Refining a helical minibinder against an MGMT family protein

The starting design is a 65-residue minibinder that lays its second and third helices against an MGMT family protein from Pyrodictiaceae.

Target sequence: MGELDRPYKRKENLIDELVYTIVQLIPIGYTVTYKAIAELLCMHPRRVALALRRNIKPIIVPCHRVVGTRSLGGYTPANVGFKEKLLQLEGALTRSRKLLKRINSAKQLMELIFNCKGRNCIVIDDH

Starting binder sequence: MIDYDKLAEEALKVAEKAFKSGNGKEIYIAFMEGKRRLAKEDPDKREGALFQMLVFLLAVKEHNQ

The two are predicted to dock like this:
């Protein structure tokens, strides 16, 4: 993969790329909170929200899978109603508006990202 | 002065070793070390830690495809 060296030349772009890459690793059917991403990256949730608002590739970076702790949050490419429908189609949100597999901590997010079944990316001892 | 080529080489060595061994634990541990550095180290060392964390995530993404 020759894209690992793409633009790290500005610190602000580096933070944005971290957020986008984390979001690309969220599987269909899951959601992750702004808080969990912010916790993982040791930054304020507002900085995560800023990165997602600046996302110019919404098809490739599924930012609709990032939600607030108390609400679905916004969806810059369209609106929250559209975000809700996308999450329902993915099986992440029920018709009664309950999120089924919401990740709300850095620990849970790390376990999600690095637990690659079939390829054995991570062996986690603790059950 | 951050030497991004050297940082990339170091991170890619860890990722390659982890994937060749079939054991992702090394890359998880290395990413967690980067996270610890973000929380506790000098602001001027945070950019290097952020960069290596990104390389690890990109390697995981490529591997999972």
């Amino acid at each position: 993969m020759g894209e690992l060296d793409r633009p790290y030349k500005r610190k602000e772009n580096l933070i944005d790329e971290l957020v986008y890459t984390i979001v690309q690793l969220i599987p269909i059917g899951y959601t992750v909170t702004y808080k969990a991403i912010a916790e993982l990256l040791c930054m304020h949730p507002r900085r995560v929200a800023l990165a997602l608002r600046r996302n110019i590739k919404p098809i490739i970076v599924p930012c609709h899978r990032v939600v607030g702790t108390r609400s679905l949050g916004g969806y810059t490419p369209a609106n929250v109603g559209f975000k809700e429908k996308l999450l329902q189609l993915e099986g992440a949100l029920t018709r009664s508006r309950k999120l089924l597999k919401r990740i709300n901590s850095a620990k849970q997010l790390m376990e999600l990202i690095f637990n690659c079944k079939g390829r054995n990316c991570i062996v986690i001892d603790d059950h | 002065m951050i030497d991004y080529d050297k940082l990339a080489e170091e991170a890619l060595k860890v990722a390659e070793k982890a994937f060749k061994s079939g054991n992702g634990k090394e890359i998880y541990i290395a990413f967690m070390e980067g996270k610890r550095r973000l929380a506790k180290e000098d602001p001027d060392k945070r950019e290097g830690a952020l960069f290596q964390m990104l390389v690890f995530l990109l390697a995981v993404k490529e591997h999972n495809q």

From helix 2, the binder's Ile27, Tyr28, Phe31, Met32, Lys35 and Leu38 cover a patch formed by target Leu40, Cys42, Met110 and Phe114. From helix 3, Leu50, Phe51, Leu54, Leu57 and Leu58 run along the target helix spanning Leu14 to Leu25. Binder Val60 touches target Phe114, and Lys61 hydrogen-bonds to target Gln24.

All structures and binding effects here are inferred by computation rather than observed. Each trial mutates the current lead, the best binder design so far, and is judged against it.

Trial 1 changes Phe19 to Arg, Leu54 to Ile and Ala59 to Ile. The mutant is predicted to bind less avidly than the current lead. Of these positions, only 54 steadily touches the target, and Ile keeps Leu's contacts with target Glu17 and Leu18 while adding Leu14. However, the pose shifts, and although some new contacts form, binder Leu50 leaves target Leu18 and binder Phe51 leaves target Leu14.

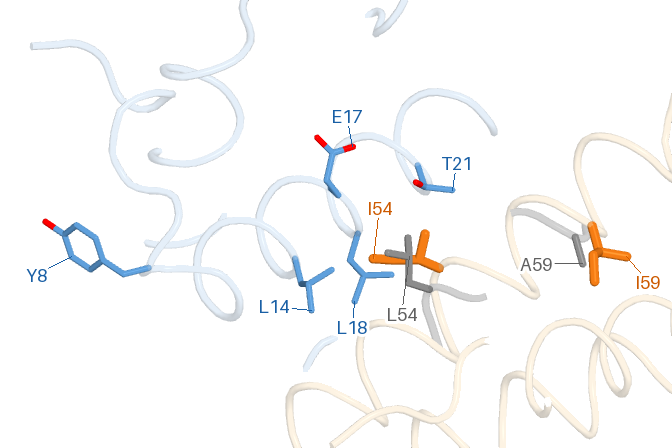
Leu54 to Ile and Ala59 to Ile with target Leu14, Glu17 and Leu18, showing old side chains in gray, new ones in orange and target residues in blue. Each close-up shows one of several predicted models, with close polar atoms joined by dashes; some don't hold up in repeat predictions, and the text doesn't count them.

Trial 2 changes Phe51 to Trp, Leu54 to Val and Glu62 to Trp. The computed binding call is a large loss, with no reliable model of the complex. A bigger ring over target Leu14 and a shorter side chain at Leu18 may together spoil the fit of helix 3.

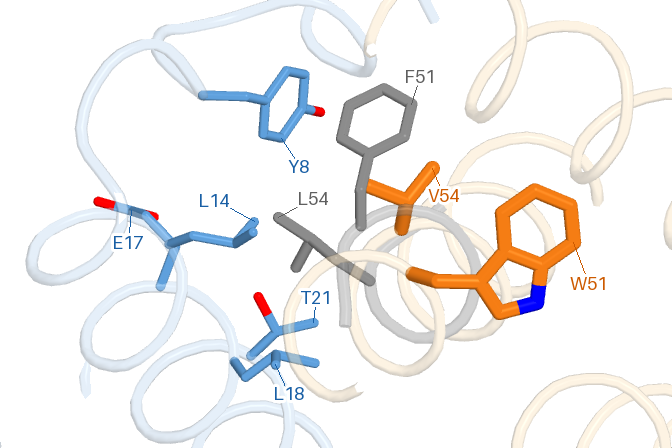
Leu54 to Val and Phe51 to Trp, overlaid on the earlier pose, with target Tyr8, Leu14 and Leu18.

Trial 3 changes Leu38 to Phe, Leu54 to Met and Asn64 to Thr. In the prediction, this looks like a far worse binder, and its placement is uncertain. Leu38 rests on target Cys42 and Leu54 on target Glu17 and Leu18. Both replacements remain hydrophobic, so shape may matter as well as oiliness.

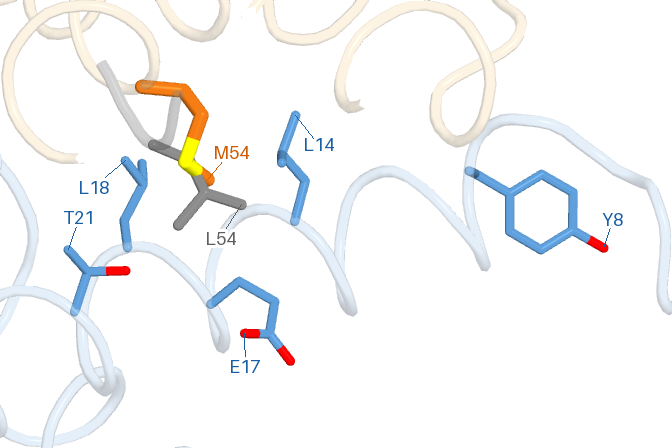
Leu54 to Met with target Leu14, Glu17 and Leu18.

Trial 4 changes Leu58 to Met and Glu62 to Gln. With these applied, predicted binding is reduced. Leu58 sits against target Thr21, which Met only grazes, while position 62 has no steady contact either way. A new hydrogen bond from binder Lys35 to the backbone of target Glu39 apparently does not compensate.

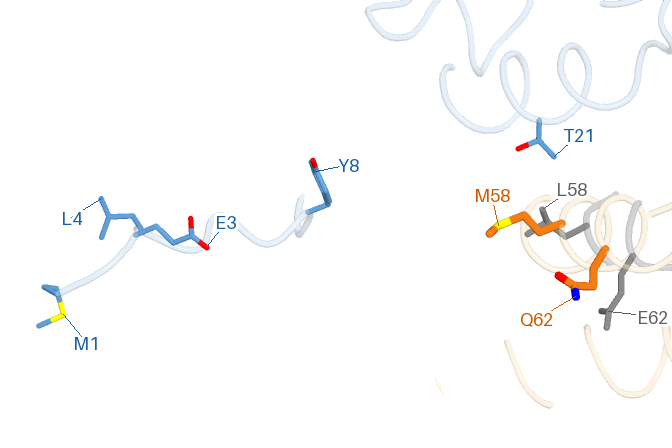
Leu58 to Met and Glu62 to Gln with target Leu4, Tyr8 and Thr21.

Trial 5 changes Asn23 to Tyr, Leu58 to Phe and Val60 to Thr. The variant is expected to bind much less tightly, and no dependable pose emerges. Thr puts a polar hydroxyl where Val meets target Phe114, and a rigid ring may fit poorly at target Thr21. Asn23 lies in a loop without steady target contact.

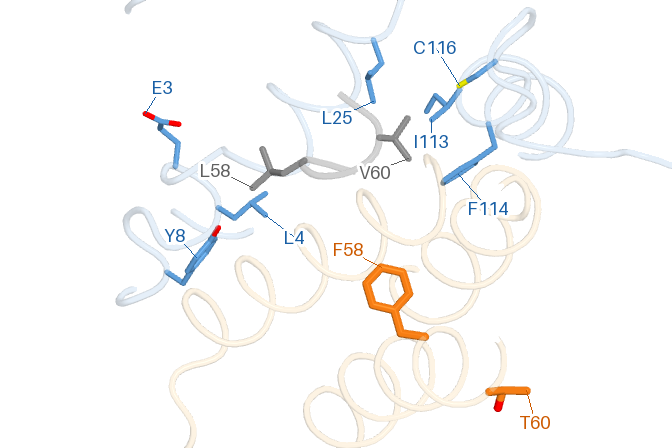
Val60 to Thr and Leu58 to Phe, superposed on the earlier pose, with target Tyr8, Leu25 and Phe114.

Trial 6 changes Tyr28 to Lys, Leu58 to Arg and Lys61 to Leu. In the calculation, these appear to boost binding. Lys28 still lies against target Met110 and Phe114, and Arg58 against Thr21, presumably through their hydrocarbon stems. Leu61 gives up the hydrogen bond to target Gln24 but packs against Thr21, Gln24 and Leu25. Elsewhere, binder Lys35 gains hydrogen bonds to the backbone of target Glu39 and Leu40, and the backbone of binder Pro43 bonds to target Lys11. No single mutation can be credited, and all three enter the current lead.

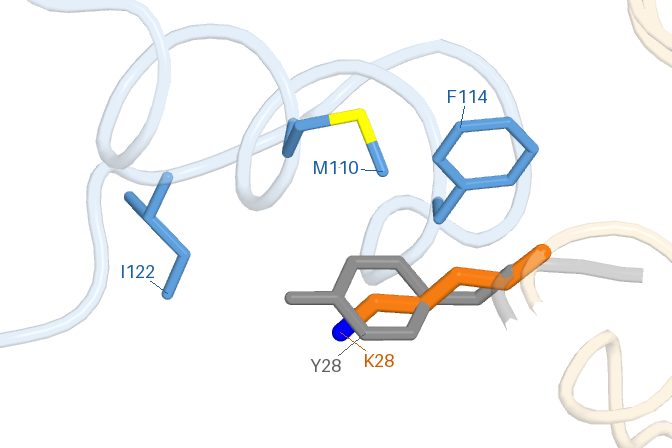
Tyr28 to Lys with target Met110, Phe114 and Ile122.

Trial 7 changes Phe51 to Val and Leu57 to Phe. The mutant is predicted to bind far less avidly, with no trustworthy docking. Leu57 nestles among target Thr21, Ile22, Leu25 and Ile113, where a ring may be too bulky. Val51 also offers less surface to target Leu14.

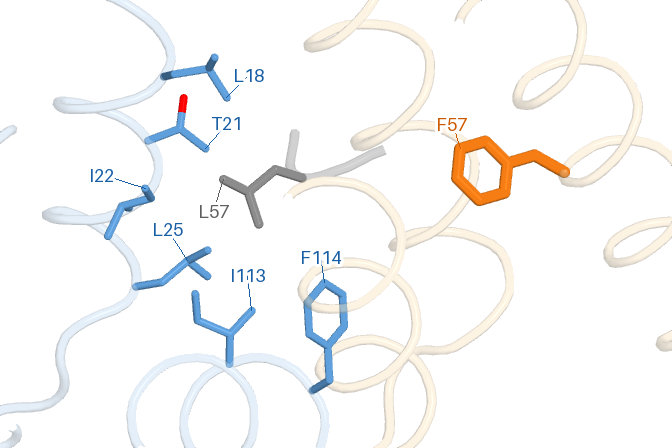
Leu57 to Phe, laid over the earlier pose, with target Thr21, Ile22, Leu25 and Ile113.

Trial 8 changes Ile2 to Pro, Ala11 to Val and Gly22 to Pro. The computed call is a large loss of binding, and the pose is unresolved. None of these residues steadily touches the target, so contacts offer no explanation. Replacing a flexible loop glycine with proline could strain the binder's own fold.

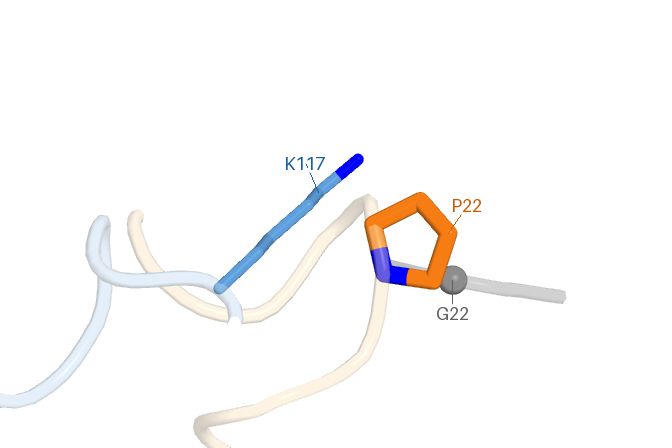
Gly22 to Pro, overlaid on the earlier pose, with target Lys117.

Trial 9 changes Gly22 to Pro, Lys45 to Ala and His63 to Lys. This is modelled as a far worse binder, without a credible placement. Again, none of the positions has a steady target contact. Sharing Pro22 with the previous trial makes it a suspect, though it is never tested alone.

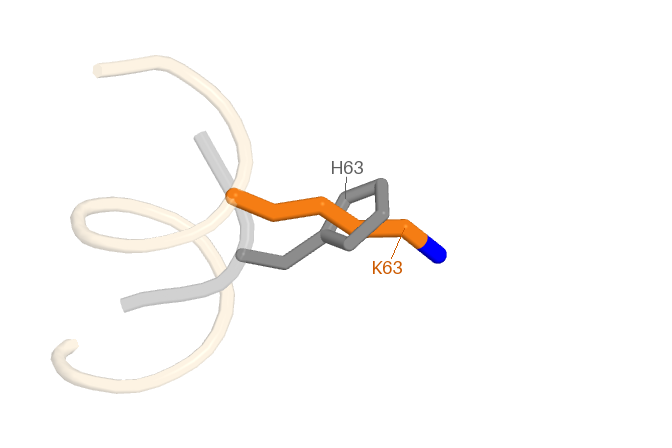
His63 to Lys, with no target residue near enough to draw.

Trial 10 changes Phe31 to Leu, Pro43 to Glu and Leu61 to Asp. With these applied, expected binding is sharply reduced and the complex is poorly defined. Phe31 spans target Leu40, Met110 and Phe114, which the smaller Leu may not manage. Asp61 would place a charge beside hydrophobic target Leu25, and Glu43 may alter the backbone that bonds to target Lys11.

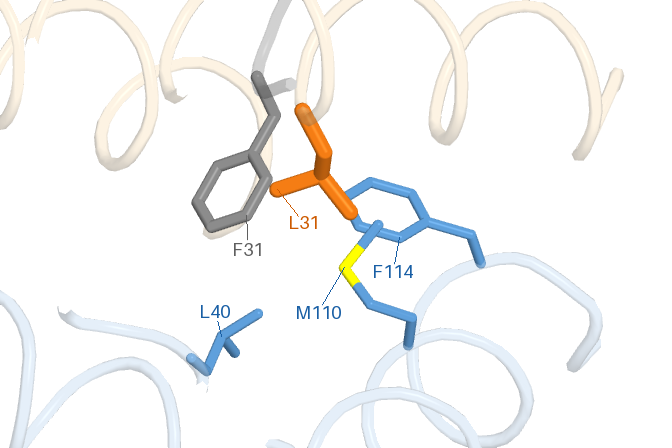
Phe31 to Leu, superposed on the earlier pose, with target Leu40, Met110 and Phe114.

Trial 11 changes Arg46 to Lys and Met53 to Glu. The variant is predicted to bind much less tightly. Position 46 loses its slight touch on target Cys42, and position 53 its packing on target Leu18, plausibly because a carboxylate suits that oily surface poorly. The pose shifts, separating binder Lys28 from target Phe114 and binder Phe31 from target Met110.

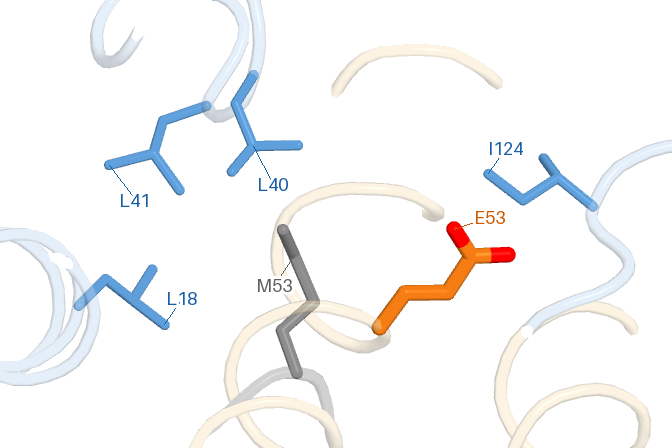
Met53 to Glu with target Leu18, Leu40 and Leu41.

Trial 12 changes Lys28 to Arg, Phe31 to Leu and Glu47 to Pro. Computationally, these appear to compromise binding severely, leaving the pose in doubt. Pro47 cannot keep Glu's salt bridge to target Arg10 and may distort helix 3. Leu31 again trims the side chain facing target Met110 and Phe114, while the part played by Arg28 on that patch is unclear.

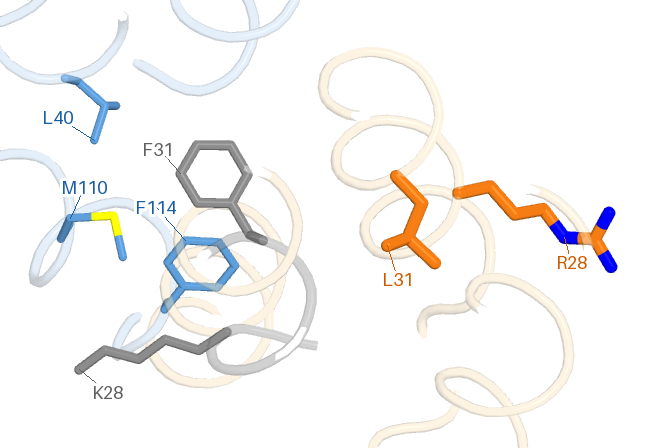
Lys28 to Arg and Phe31 to Leu, laid over the earlier pose, with target Leu40, Met110 and Phe114.

Trial 13 changes Arg36 to Met and His63 to Lys. The mutant is predicted to bind far more avidly. Arg36 has no steady contact, whereas Met packs against target Leu40 and Met110, a good match for a flexible hydrophobic chain. The pose shifts: binder Ile29 reaches target Met110 and Phe114, and binder Lys25 forms a salt bridge with target Glu111. In exchange, binder Phe31 leaves target Leu40, Lys28 leaves target Met110, and Tyr4 leaves target Arg10. Lys63 makes no steady contact, so Met36 is the likelier cause, though it is not isolated. Both mutations join the current lead.

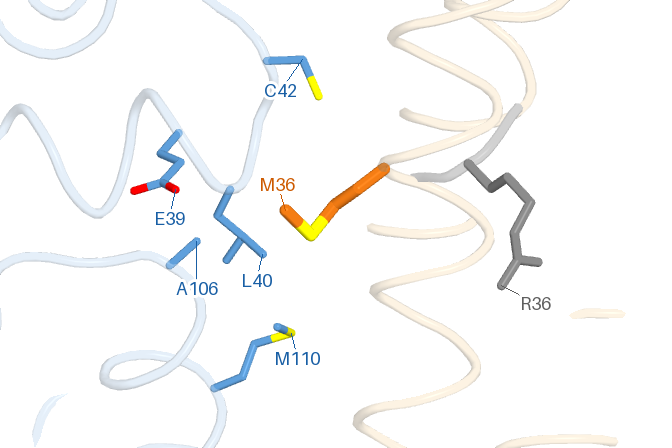
Arg36 to Met with target Leu40, Ala106 and Met110.

Trial 14 changes Tyr4 to Gln, Met53 to Leu and Arg58 to Asn. The predicted binding call is a large loss. In the current lead, Arg58 hydrogen-bonds to target Thr21 and forms a salt bridge with Glu17, and neutral Asn keeps only the hydrogen bond. Position 4 still just brushes target Arg6. Leu53 gains packing on target Leu18, but binder Met36 trades target Met110 for Leu41, and binder Arg46 loses its bond to the backbone of target Cys42.

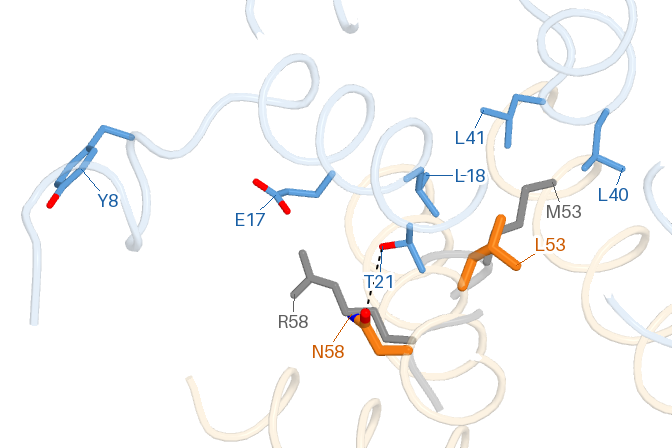
Arg58 to Asn and Met53 to Leu with target Glu17, Leu18 and Thr21.

Trial 15 changes Arg46 to Trp, Leu50 to Phe and Asn64 to Trp. In the model, this looks like a far worse binder, with no settled pose. Trp46 removes a like charge near target Lys11, but also the Arg side chain that bonds to the Cys42 backbone. Phe50 may crowd target Leu14 and Leu18, while Asn64 only skims the target.

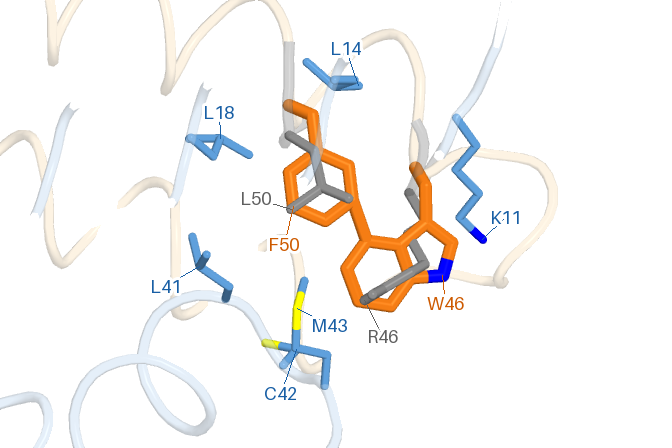
Leu50 to Phe and Arg46 to Trp, overlaid on the earlier pose, with target Lys11, Leu14, Leu18 and Cys42.

Trial 16 changes Lys25 to Tyr and Leu54 to Ile. With these applied, computed binding is reduced. Tyr25 lies against target Glu111, Phe114 and Asn115 but cannot form the salt bridge. Ile54 keeps Leu's contacts and adds target Tyr8, yet binder Met32 loses target Leu40 and Met110, and Arg46 loses its hydrogen bond. Extra contact at the mutated sites need not improve the whole interface.

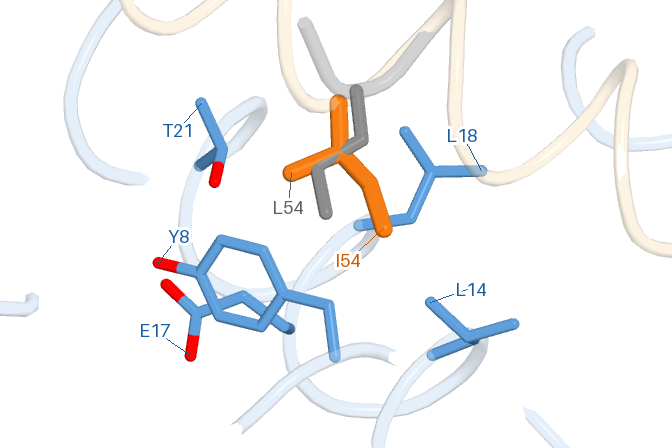
Leu54 to Ile with target Tyr8, Leu14, Glu17 and Leu18.

Trial 17 changes Glu33 to Gln, Glu47 to Trp and Val60 to Leu. The variant is expected to bind about as well as the current lead, which stays in place. Gln33 retains contact with target Met110, and Leu60 keeps Phe114 while adding Leu25. Trp47 covers target Lys11, Leu14 and Ile15, where Glu only brushes Leu14. Binder Phe51 loses that same leucine, so the gains may be offset.

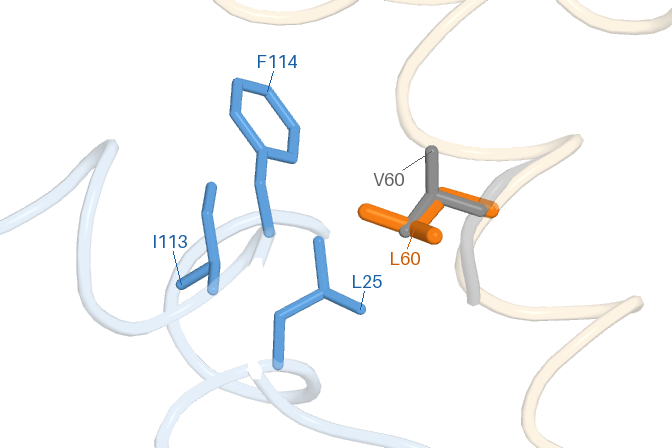
Val60 to Leu with target Leu25, Ile113 and Phe114.

Trial 18 changes Met53 to Gln, Leu54 to Ser and Asn64 to Asp. In the prediction, these appear to compromise binding badly, and no convincing complex results. Met53 and Asn64 touch the target only lightly, but Leu54 covers target Leu14, Glu17 and Leu18. Small, polar Ser would probably leave that surface unfilled.

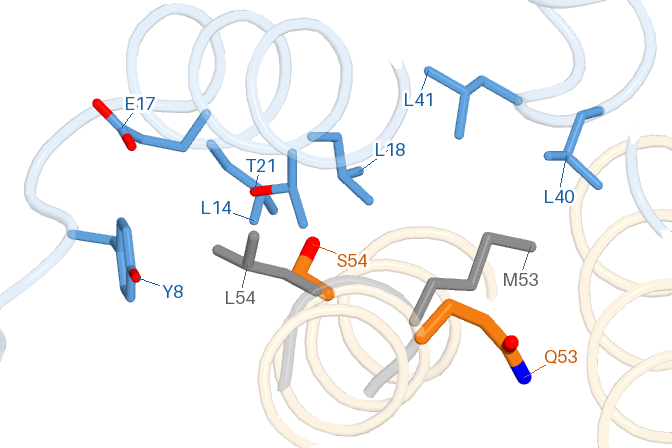
Leu54 to Ser and Met53 to Gln, superposed on the earlier pose, with target Leu14, Glu17, Leu18 and Leu40.

The best design is the one from trial 13, carrying Tyr28 to Lys, Arg36 to Met, Leu58 to Arg, Lys61 to Leu and His63 to Lys. It is predicted to bind far better than the starting design, and its interface is modelled with confidence.

Final binder sequence: MIDYDKLAEEALKVAEKAFKSGNGKEIKIAFMEGKMRLAKEDPDKREGALFQMLVFLRAVLEKNQ

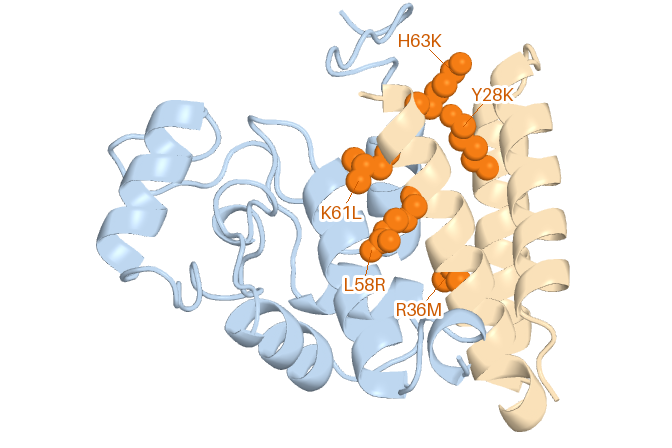
The final complex, with the target in pale blue, the binder in pale orange and side chains that differ from the start as orange spheres.

The predictions favor hydrophobic coverage of two target surfaces. The patch of Leu40, Met110 and Phe114 takes the binder's Ile29, Met32 and Met36, with Phe56, Val60 and the stem of Lys28 also meeting Phe114. The target helix from Leu14 to Leu25 takes Leu50, Phe51, Leu54, Leu57 and Leu61. Around this core, they favor long, positively charged binder side chains: Lys25 for target Glu111, Arg58 for target Glu17 and Thr21, and Arg46 for the backbone of target Cys42.

Because mutations come in groups, the warnings are inferences. The predictions favor keeping Leu54 and Phe51, since every variant replacing either fares worse. They disfavor rings at binder positions 50 and 57, polar or acidic replacements at 53, 54 and 60, Asp at 61, proline at 22, and giving up the salt bridges to target Glu17 and Glu111.